A surface rich in aliphatic and aromatic side chains poses a double problem for a binder, which must shield the nonpolar groups from water while accommodating the polar groups among them. The site considered here, on transforming growth factor-beta-induced protein ig-h3, is of this kind, formed mostly by helices and partly by an N-terminal loop. All structures and binding effects described below are inferred by computation, and none has been measured.

The target sequence is MHVNSLSYVLVTLPLFFLDGPFTVFLPSNEALTKIPSEELAILKENVTLLREFLEYHIVQGAYFSGDLKDGQYLTTIHQKTPIRVGVRVDGCYRRLVEANNSPLFKADIPTKNGVIHVIDWILRPSDLSWCEGVILP

The starting design, a minibinder of 68 residues, is DEDEINLSEEDMKLAKKNPDLIILLAREALLLEEKIKGFSKKDKKRTLEEGMRRVIERFKKEQAAANQ

Backbone model:
Amino acid sequence: MHVNSLSYVLVTLPLFFLDGPFTVFLPSNEALTKIPSEELAILKENVTLLREFLEYHIVQGAYFSGDLKDGQYLTTIHQKTPIRVGVRVDGCYRRLVEANNSPLFKADIPTKNGVIHVIDWILRPSDLSWCEGVILP
Amino acid sequence: DEDEINLSEEDMKLAKKNPDLIILLAREALLLEEKIKGFSKKDKKRTLEEGMRRVIERFKKEQAAANQ
């Protein structure tokens, strides 16, 4: 796994779970490079917004990709805007699973306390038009 | 795996009891991002671990002071 600040932190988050099981949507290193520098600076300055950002990537319950259904909503530990699951078949007839339209890049990584899915994009509540100001800008 | 941050058992237990500490550790990792740009994988890991340990030690001192 390519190391950067957010990827490294999000890989270690399951180790700090007190109550399980959890599903973690972990942005890939490539996904993290797509965050505009202004947004990243705000996350560094505002601990409340950083907390909300991280919590939106953590879902209560163990959800393996095969258990997810198209249109399913997953409640995060932030508990405001859910994550919306998409399931579709691509041009090669492969089953594609998405969280907020971000495909699972590497799915079903088991942990002691649940499962990790690597995604190619960060999750933002504004993906569902819940609160555009919570996950900057 | 070997790329995971290695913290002591005591520090991991403290973080599990204090969700705010987890967020402060994440913030420290973000603050170090520009410094570690271009570092080897080993040096990035070491630098992140050192920064996280400093945050944890400051957190412990603040908790001790608050409990007096």

The binder's second helix lies against target Ser5, Leu6, Val9, Leu13 and Phe16 and parts of the stretch from Lys44 to Arg51. Its first helix reaches target Phe16, while its N-terminal loop and third helix meet target Tyr8. Each variant is made from the running best, initially this design.

The first variant has tyrosine in place of both Lys41 and Met52 in the third helix. Lys41 has no lasting contact, and Met52 only grazes target Val9. Carrying these mutations, the binder is predicted to bind better than the running best, and both are kept. Tyr41 rests on target Val3, while Tyr52 lies against target Tyr8 and hydrogen-bonds to the backbone of Ser5. A ring with a hydroxyl plausibly suits this mix of nonpolar surface and accessible backbone, though neither mutation can be credited alone.

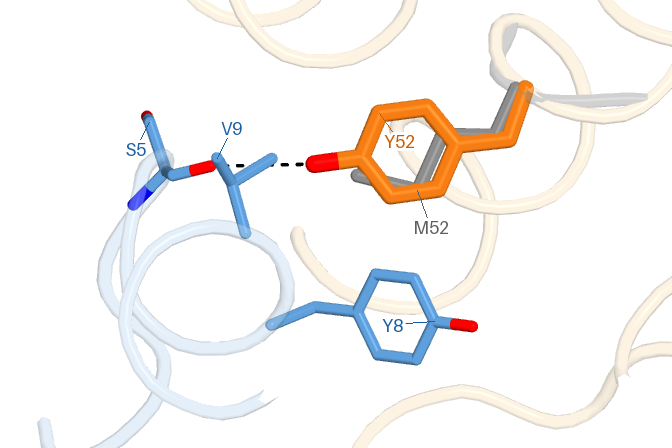
Tyrosine in place of Met52 near target Ser5, Tyr8 and Val9, with the old binder laid onto the new pose, the old side chain gray, the new one orange and target residues blue. Only one of the repeated predictions is pictured each time, with dashes for its possible hydrogen bonds; the description keeps to bonds found in a majority of the models.

Next come phenylalanine in place of Met12, which does not engage the target from the first helix, and glycine in place of Ala29, which touches target Ser5 from the second. Incorporating them is expected to boost affinity, and both are carried forward. Phe12 meets target Thr12, Leu15 and Phe16, and the Gly29 backbone hydrogen-bonds to target Ser5. The ring may cover exposed nonpolar surface, and glycine may allow a closer approach.

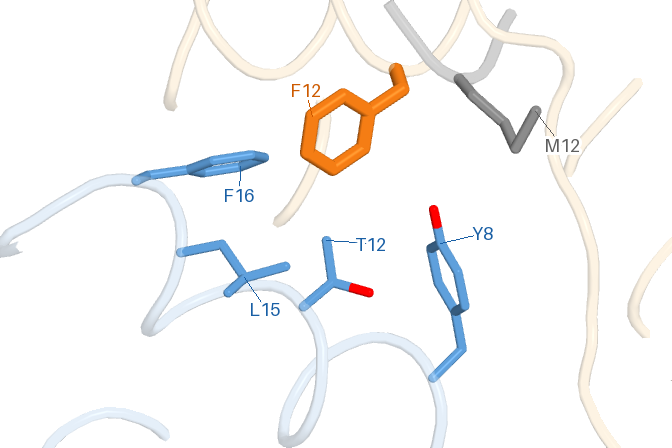
Phenylalanine in place of Met12, with target Tyr8, Thr12, Leu15 and Phe16.

Serine in place of Asp1 alters the binder's N-terminus, which has no regular partner on the target. Should this mutation be made, predicted recognition improves, so it is retained. Ser1 finds no partner either. A negative charge is removed, but the contacts do not explain the gain.

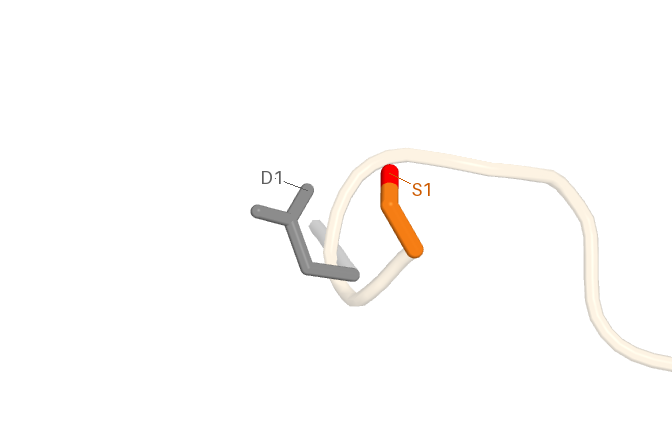
Serine in place of Asp1, with no target residue near enough to draw.

Tryptophan in place of Ile23 enlarges a second-helix residue seated against target Val47, Leu50 and Arg51. With this mutation, modelled binding gets far worse. The indole reaches target Leu13, Phe17, Leu54 and Glu55 but leaves Leu50, and the salt bridge from binder Asp20 to target Arg51 disappears. Its bulk probably disturbs the surrounding fit more than the added contacts repay.

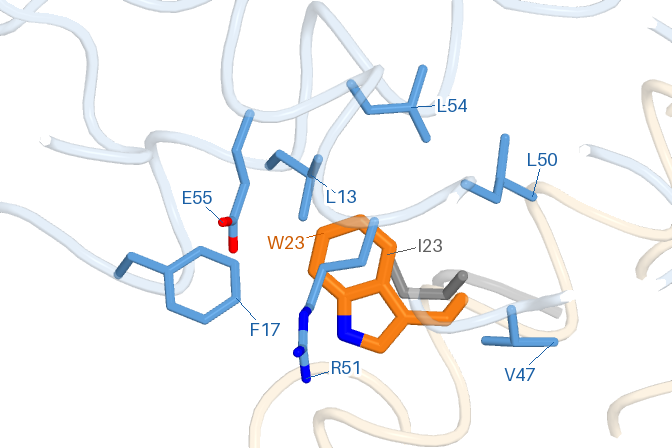
Tryptophan in place of Ile23, with target Leu13, Phe17, Val47, Leu50, Arg51, Leu54 and Glu55.

Another variant puts methionine back in place of Phe12, which covers target Thr12 and Phe16, and threonine in place of Ile22, which touches the same pair and Val9. Of the two designs, the better predicted binder is the running best. Met12 merely brushes target Tyr8, and Thr22 keeps Val9 and Phe16 but loses Thr12. Both mutations appear to thin the nonpolar cover of this target helix.

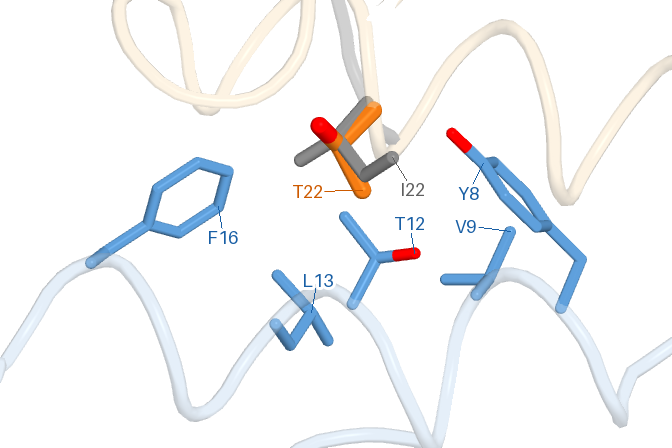
Threonine in place of Ile22, with target Tyr8, Val9, Thr12, Leu13 and Phe16.

Glutamine in place of Ile23, the partner of target Val47, Leu50 and Arg51, is paired with valine in place of Leu25, which skims target Tyr8 and Val9. Carrying both, the binder is computed to bind far worse than the running best. Val25 settles on target Tyr8, but Gln23 loses target Leu50. An amide may be costly to bury among these aliphatic groups, and valine's low helix propensity could add to the penalty.

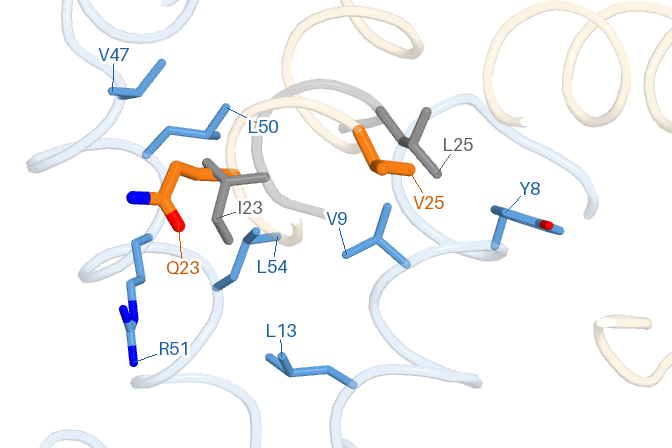
Glutamine in place of Ile23 and valine in place of Leu25, with target residues including Tyr8, Val9, Val47, Leu50 and Arg51.

Isoleucine in place of Leu24 and histidine in place of binder Lys44 change peripheral residues, the former in faint contact with target Val47 and the latter with target Val3 and Asn29. Incorporating them is predicted to reduce affinity sharply. Ile24 holds no contact, His44 only grazes Val3, and binder Glu33 loses its hydrogen bond to target Ser5. The damage may be indirect, since the mutated residues have little contact to lose.

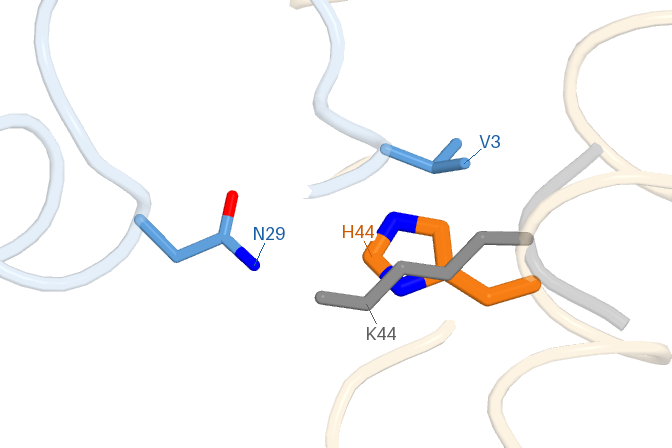
Histidine in place of binder Lys44, with target Val3 and Asn29.

Asparagine in place of Asp20, the salt-bridge partner of target Arg51, accompanies isoleucine in place of Leu30, which sits among target Leu6, Leu40, Lys44 and Leu50. Should both be made, modelled recognition deteriorates greatly. Asn20 keeps only a hydrogen bond to the arginine, Ile30 exchanges target Leu40 for Leu43, and binder Gly29 loses its bond to target Ser5. Either the lost charge or the altered branching could be responsible.

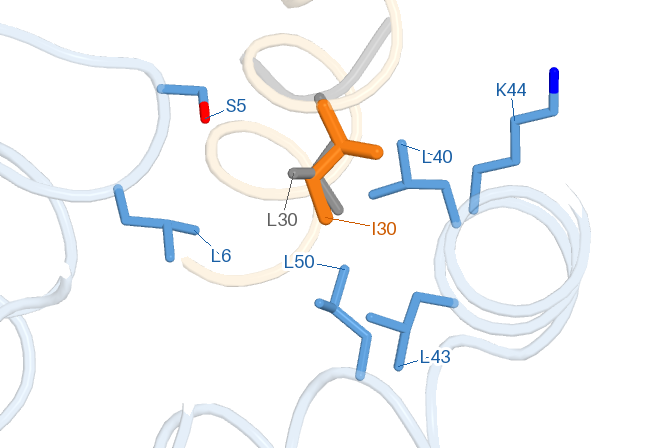
Isoleucine in place of Leu30, with target Ser5, Leu6, Leu40, Leu43, Lys44 and Leu50.

The next variant has histidine in place of Leu7, a loop residue resting on target Tyr8, and glutamine in place of Glu33, which hydrogen-bonds to target Ser5 and touches Leu32. When it comes to this pair, predicted binding gets much worse. His7 disengages, and Gln33 keeps the hydrogen bond but leaves Leu32. Reduced packing is a plausible cause, along with the loss of the bond from binder Gly29 to target Ser5.

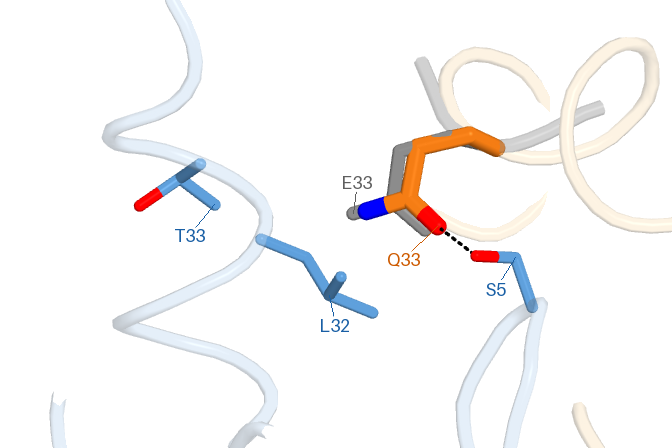
Glutamine in place of Glu33, with target Ser5, Leu32 and Thr33.

Leucine in place of binder Lys44 revisits, alone, the residue that skims target Val3 and Asn29. Between this variant and the running best, the better computed binder is by far the running best. Leu44 lies against target Val3 and Asn4, but binder Phe12, Glu33 and Lys37 part from target Thr12, Leu32 and Thr33, respectively. The local gain seems to come at the expense of the wider fit.

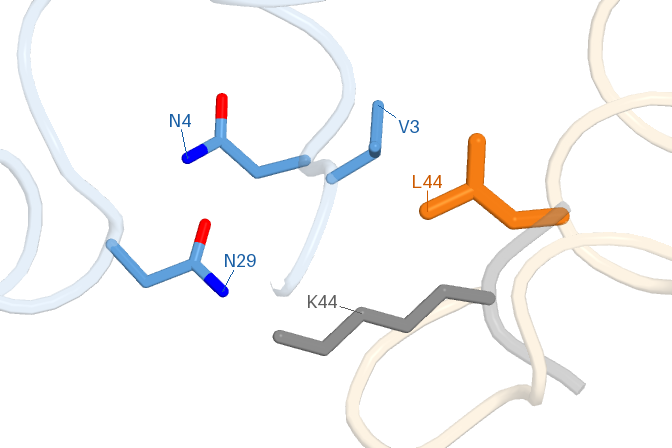
Leucine in place of binder Lys44, with target Val3, Asn4 and Asn29.

Methionine in place of Arg27, which lies along target Lys44 and Val47, is combined with tyrosine in place of Leu30, the neighbor of target Leu6, Leu40, Lys44 and Leu50. Carrying these, the binder is expected to bind far worse than the running best. No reliable arrangement of the complex emerges, so crowding by the tyrosine ring remains a conjecture.

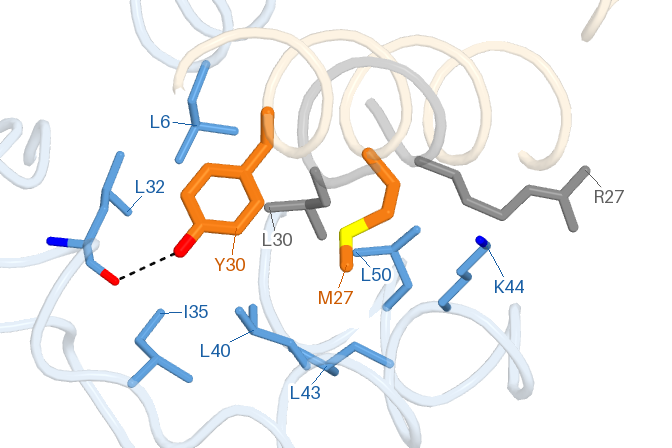
Tyrosine in place of Leu30 and methionine in place of Arg27, with target residues including Leu6, Leu40, Lys44 and Leu50.

Valine in place of Asp20, arginine in place of Glu33 and glutamate in place of Leu48 come together. On the target, the aspartate pairs with Arg51, the original glutamate meets Ser5 and Leu32, and the leucine touches Asn4. Incorporating all three is predicted to reduce affinity severely, and the binder cannot be placed with confidence. Each mutation changes a charge, and their effects cannot be separated here.

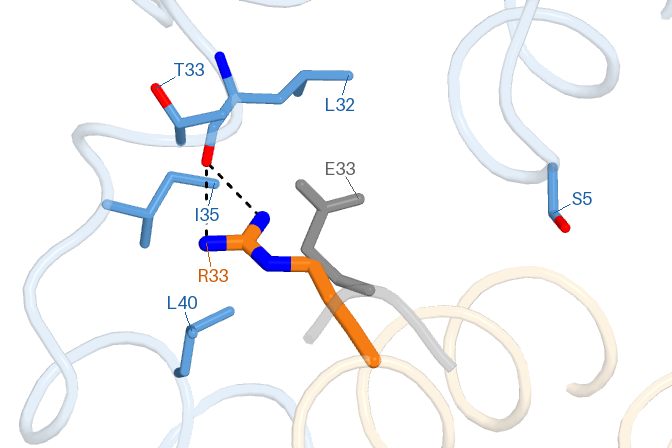
Arginine in place of Glu33, with target Ser5, Leu32, Thr33, Ile35 and Leu40.

Asparagine in place of Leu48 changes only the third-helix residue that touches target Asn4. Should it be introduced, computed recognition deteriorates steeply, again without a trustworthy pose. Together with the glutamate variant, this suggests that the position needs a nonpolar side chain, perhaps partly to support the binder's own fold.

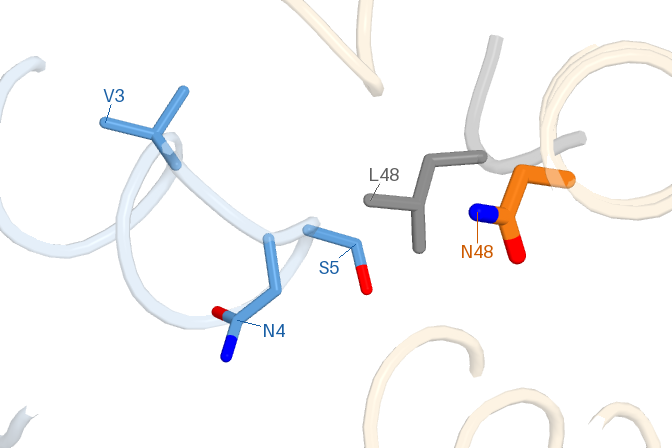
Asparagine in place of Leu48, with target Val3, Asn4 and Ser5.

Phenylalanine in place of Ile5 and methionine in place of Leu7 alter loop residues on target Tyr8, while alanine in place of Phe12 shortens the partner of target Thr12 and Phe16. For this combination, modelled binding gets far worse. Both loop residues still reach Tyr8, but Ala12 has no lasting contact and binder Ala15 leaves target Phe16. Removal of the ring is a likely contributor, although it is not isolated.

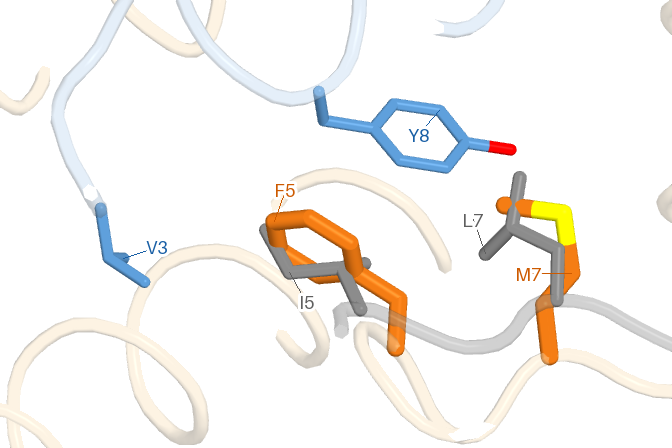
Phenylalanine in place of Ile5 and methionine in place of Leu7, with target Val3 and Tyr8.

A further variant has valine in place of Ile23, arginine in place of Glu33 and glutamate in place of Tyr41. On the target, the old residues meet, in turn, the group of Val47, Leu50 and Arg51, the pair Ser5 and Leu32, and Val3. Of the two designs, the running best is the better predicted binder. The pose shifts: Val23 loses target Val47, Arg33 touches target Val9 and Leu32 without bonding to Ser5, and Glu41 only brushes target Tyr8. Binder Ile5 and Leu7 also leave that tyrosine, suggesting a loss spread across the interface.

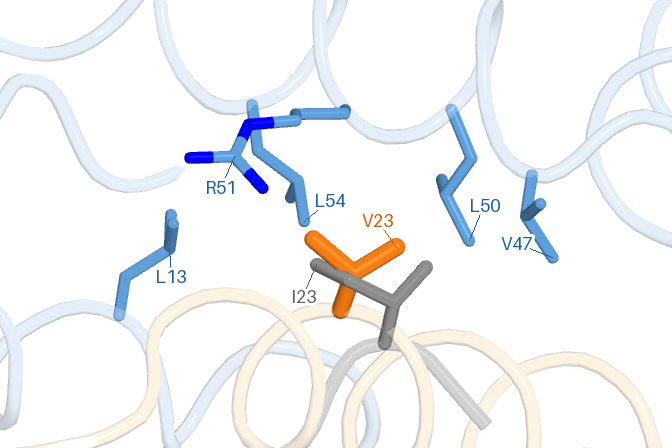
Valine in place of Ile23, with target Leu13, Val47, Leu50, Arg51 and Leu54.

Proline in place of Ala15 and asparagine in place of Ala26 replace small residues facing target Phe16 and Val9, respectively. Carrying them, the binder is predicted to bind far worse than the running best. Its placement is too uncertain to assign contacts. Proline may distort the first helix, and asparagine may be too large or polar for its surroundings.

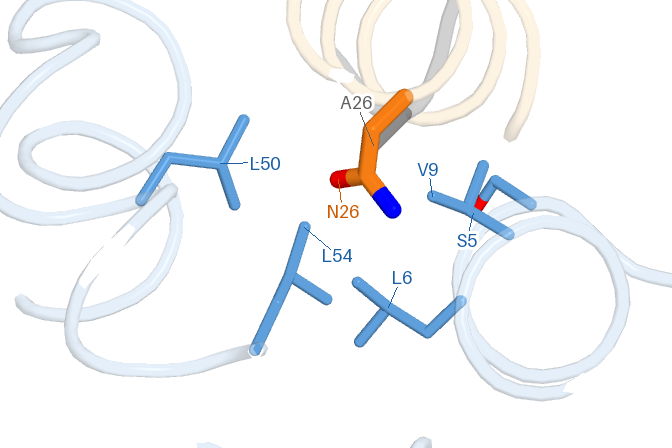
Asparagine in place of Ala26, with target Ser5, Leu6, Val9, Leu50 and Leu54.

Methionine in place of Leu7, on target Tyr8, is now paired with alanine in place of Lys16, which lies against target Phe16. Incorporating both is expected to reduce affinity greatly. Met7 keeps its contact, but Ala16 scarcely reaches Phe16, binder Phe12 and Ala15 lose it, and binder Asp20 loses its salt bridge. The lysine's methylene chain may help hold the first helix against the target ring.

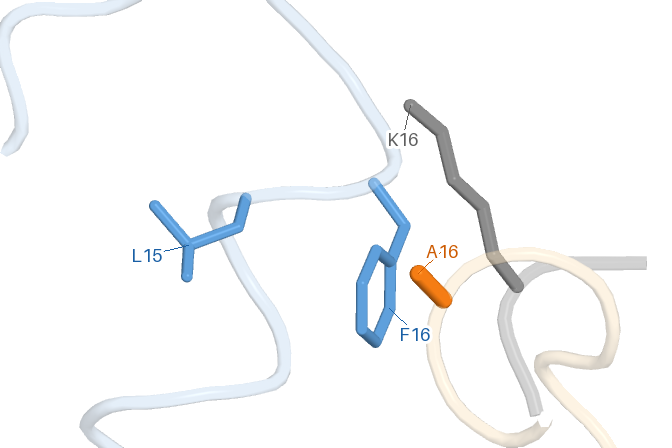
Alanine in place of Lys16, with target Leu15 and Phe16.

Methionine in place of Ile22 comes with alanine in place of Lys45 and lysine in place of Arg53. Ile22 touches target Val9, Thr12 and Phe16, Lys45 grazes target Val3, and Arg53 has no consistent contact. Should these mutations be made, predicted recognition improves, and all are kept. Met22 adds target Tyr8 and Leu13 to the isoleucine's partners, and binder Tyr41 gains a hydrogen bond to target His2, while Ala45 and Lys53 contribute little or no contact. Flexible methionine plausibly follows the target helix more closely, though its share of the gain is unresolved.

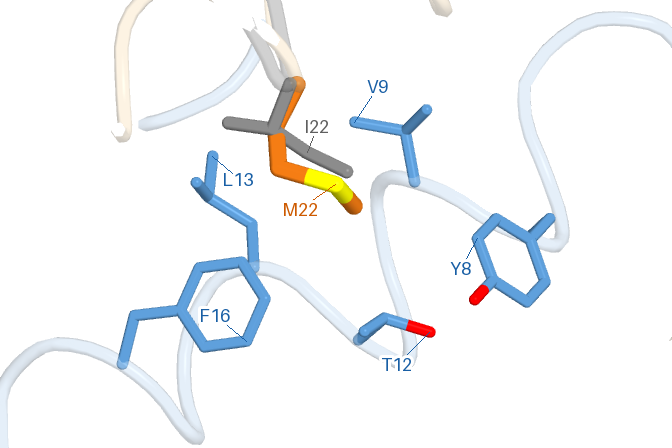
Methionine in place of Ile22, with target Tyr8, Val9, Thr12, Leu13 and Phe16.

This variant is the best overall and is predicted to bind far better than the start, with a confidently modelled interface. It carries Ser1, Phe12, Met22, Gly29, Tyr41, Ala45, Tyr52 and Lys53.

Its sequence is SEDEINLSEEDFKLAKKNPDLMILLAREGLLLEEKIKGFSYKDKARTLEEGYKRVIERFKKEQAAANQ

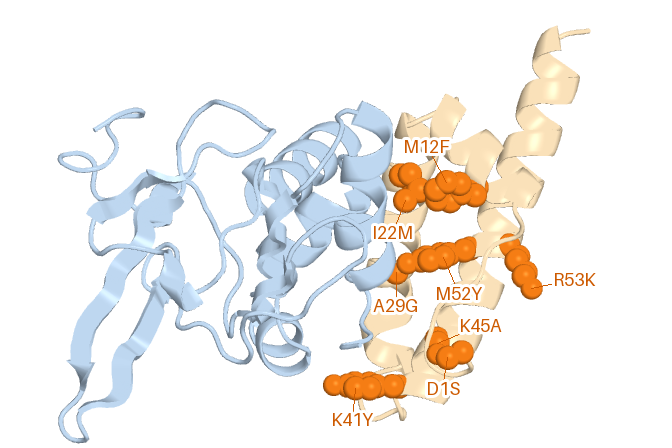
The final complex, with the target pale blue, the binder pale orange and side chains that differ from the start as orange spheres.

The predictions favor a binder whose second helix presents a closely fitted nonpolar face: methionine at 22 along the target helix from Tyr8 to Phe16, isoleucine at 23 against target Val47 and Leu50, alanine at 26 over target Val9, and leucine at 30 beside target Leu6 and Leu40. Polar groups flank this face, with binder Asp20 near target Arg51, although their salt bridge is not among the final contacts, and binder Gly29 and Glu33 bonding to target Ser5. The favored designs surround target Phe16 with an aromatic residue at 12, alanine at 15 and lysine at 16. They meet the target's N-terminal region with aliphatic residues at 5, 7 and 48, tyrosines at 41 and 52, and lysine at 44.

Single mutations argue most directly against tryptophan at binder position 23, leucine at 44 and asparagine at 48. Combined mutations counsel more tentatively against polar residues on the nonpolar face, truncation at 12 or 16, proline in the first helix, and loss of the acids at 20 and 33. Added contact tends to be favored only where the surrounding fit largely survives it.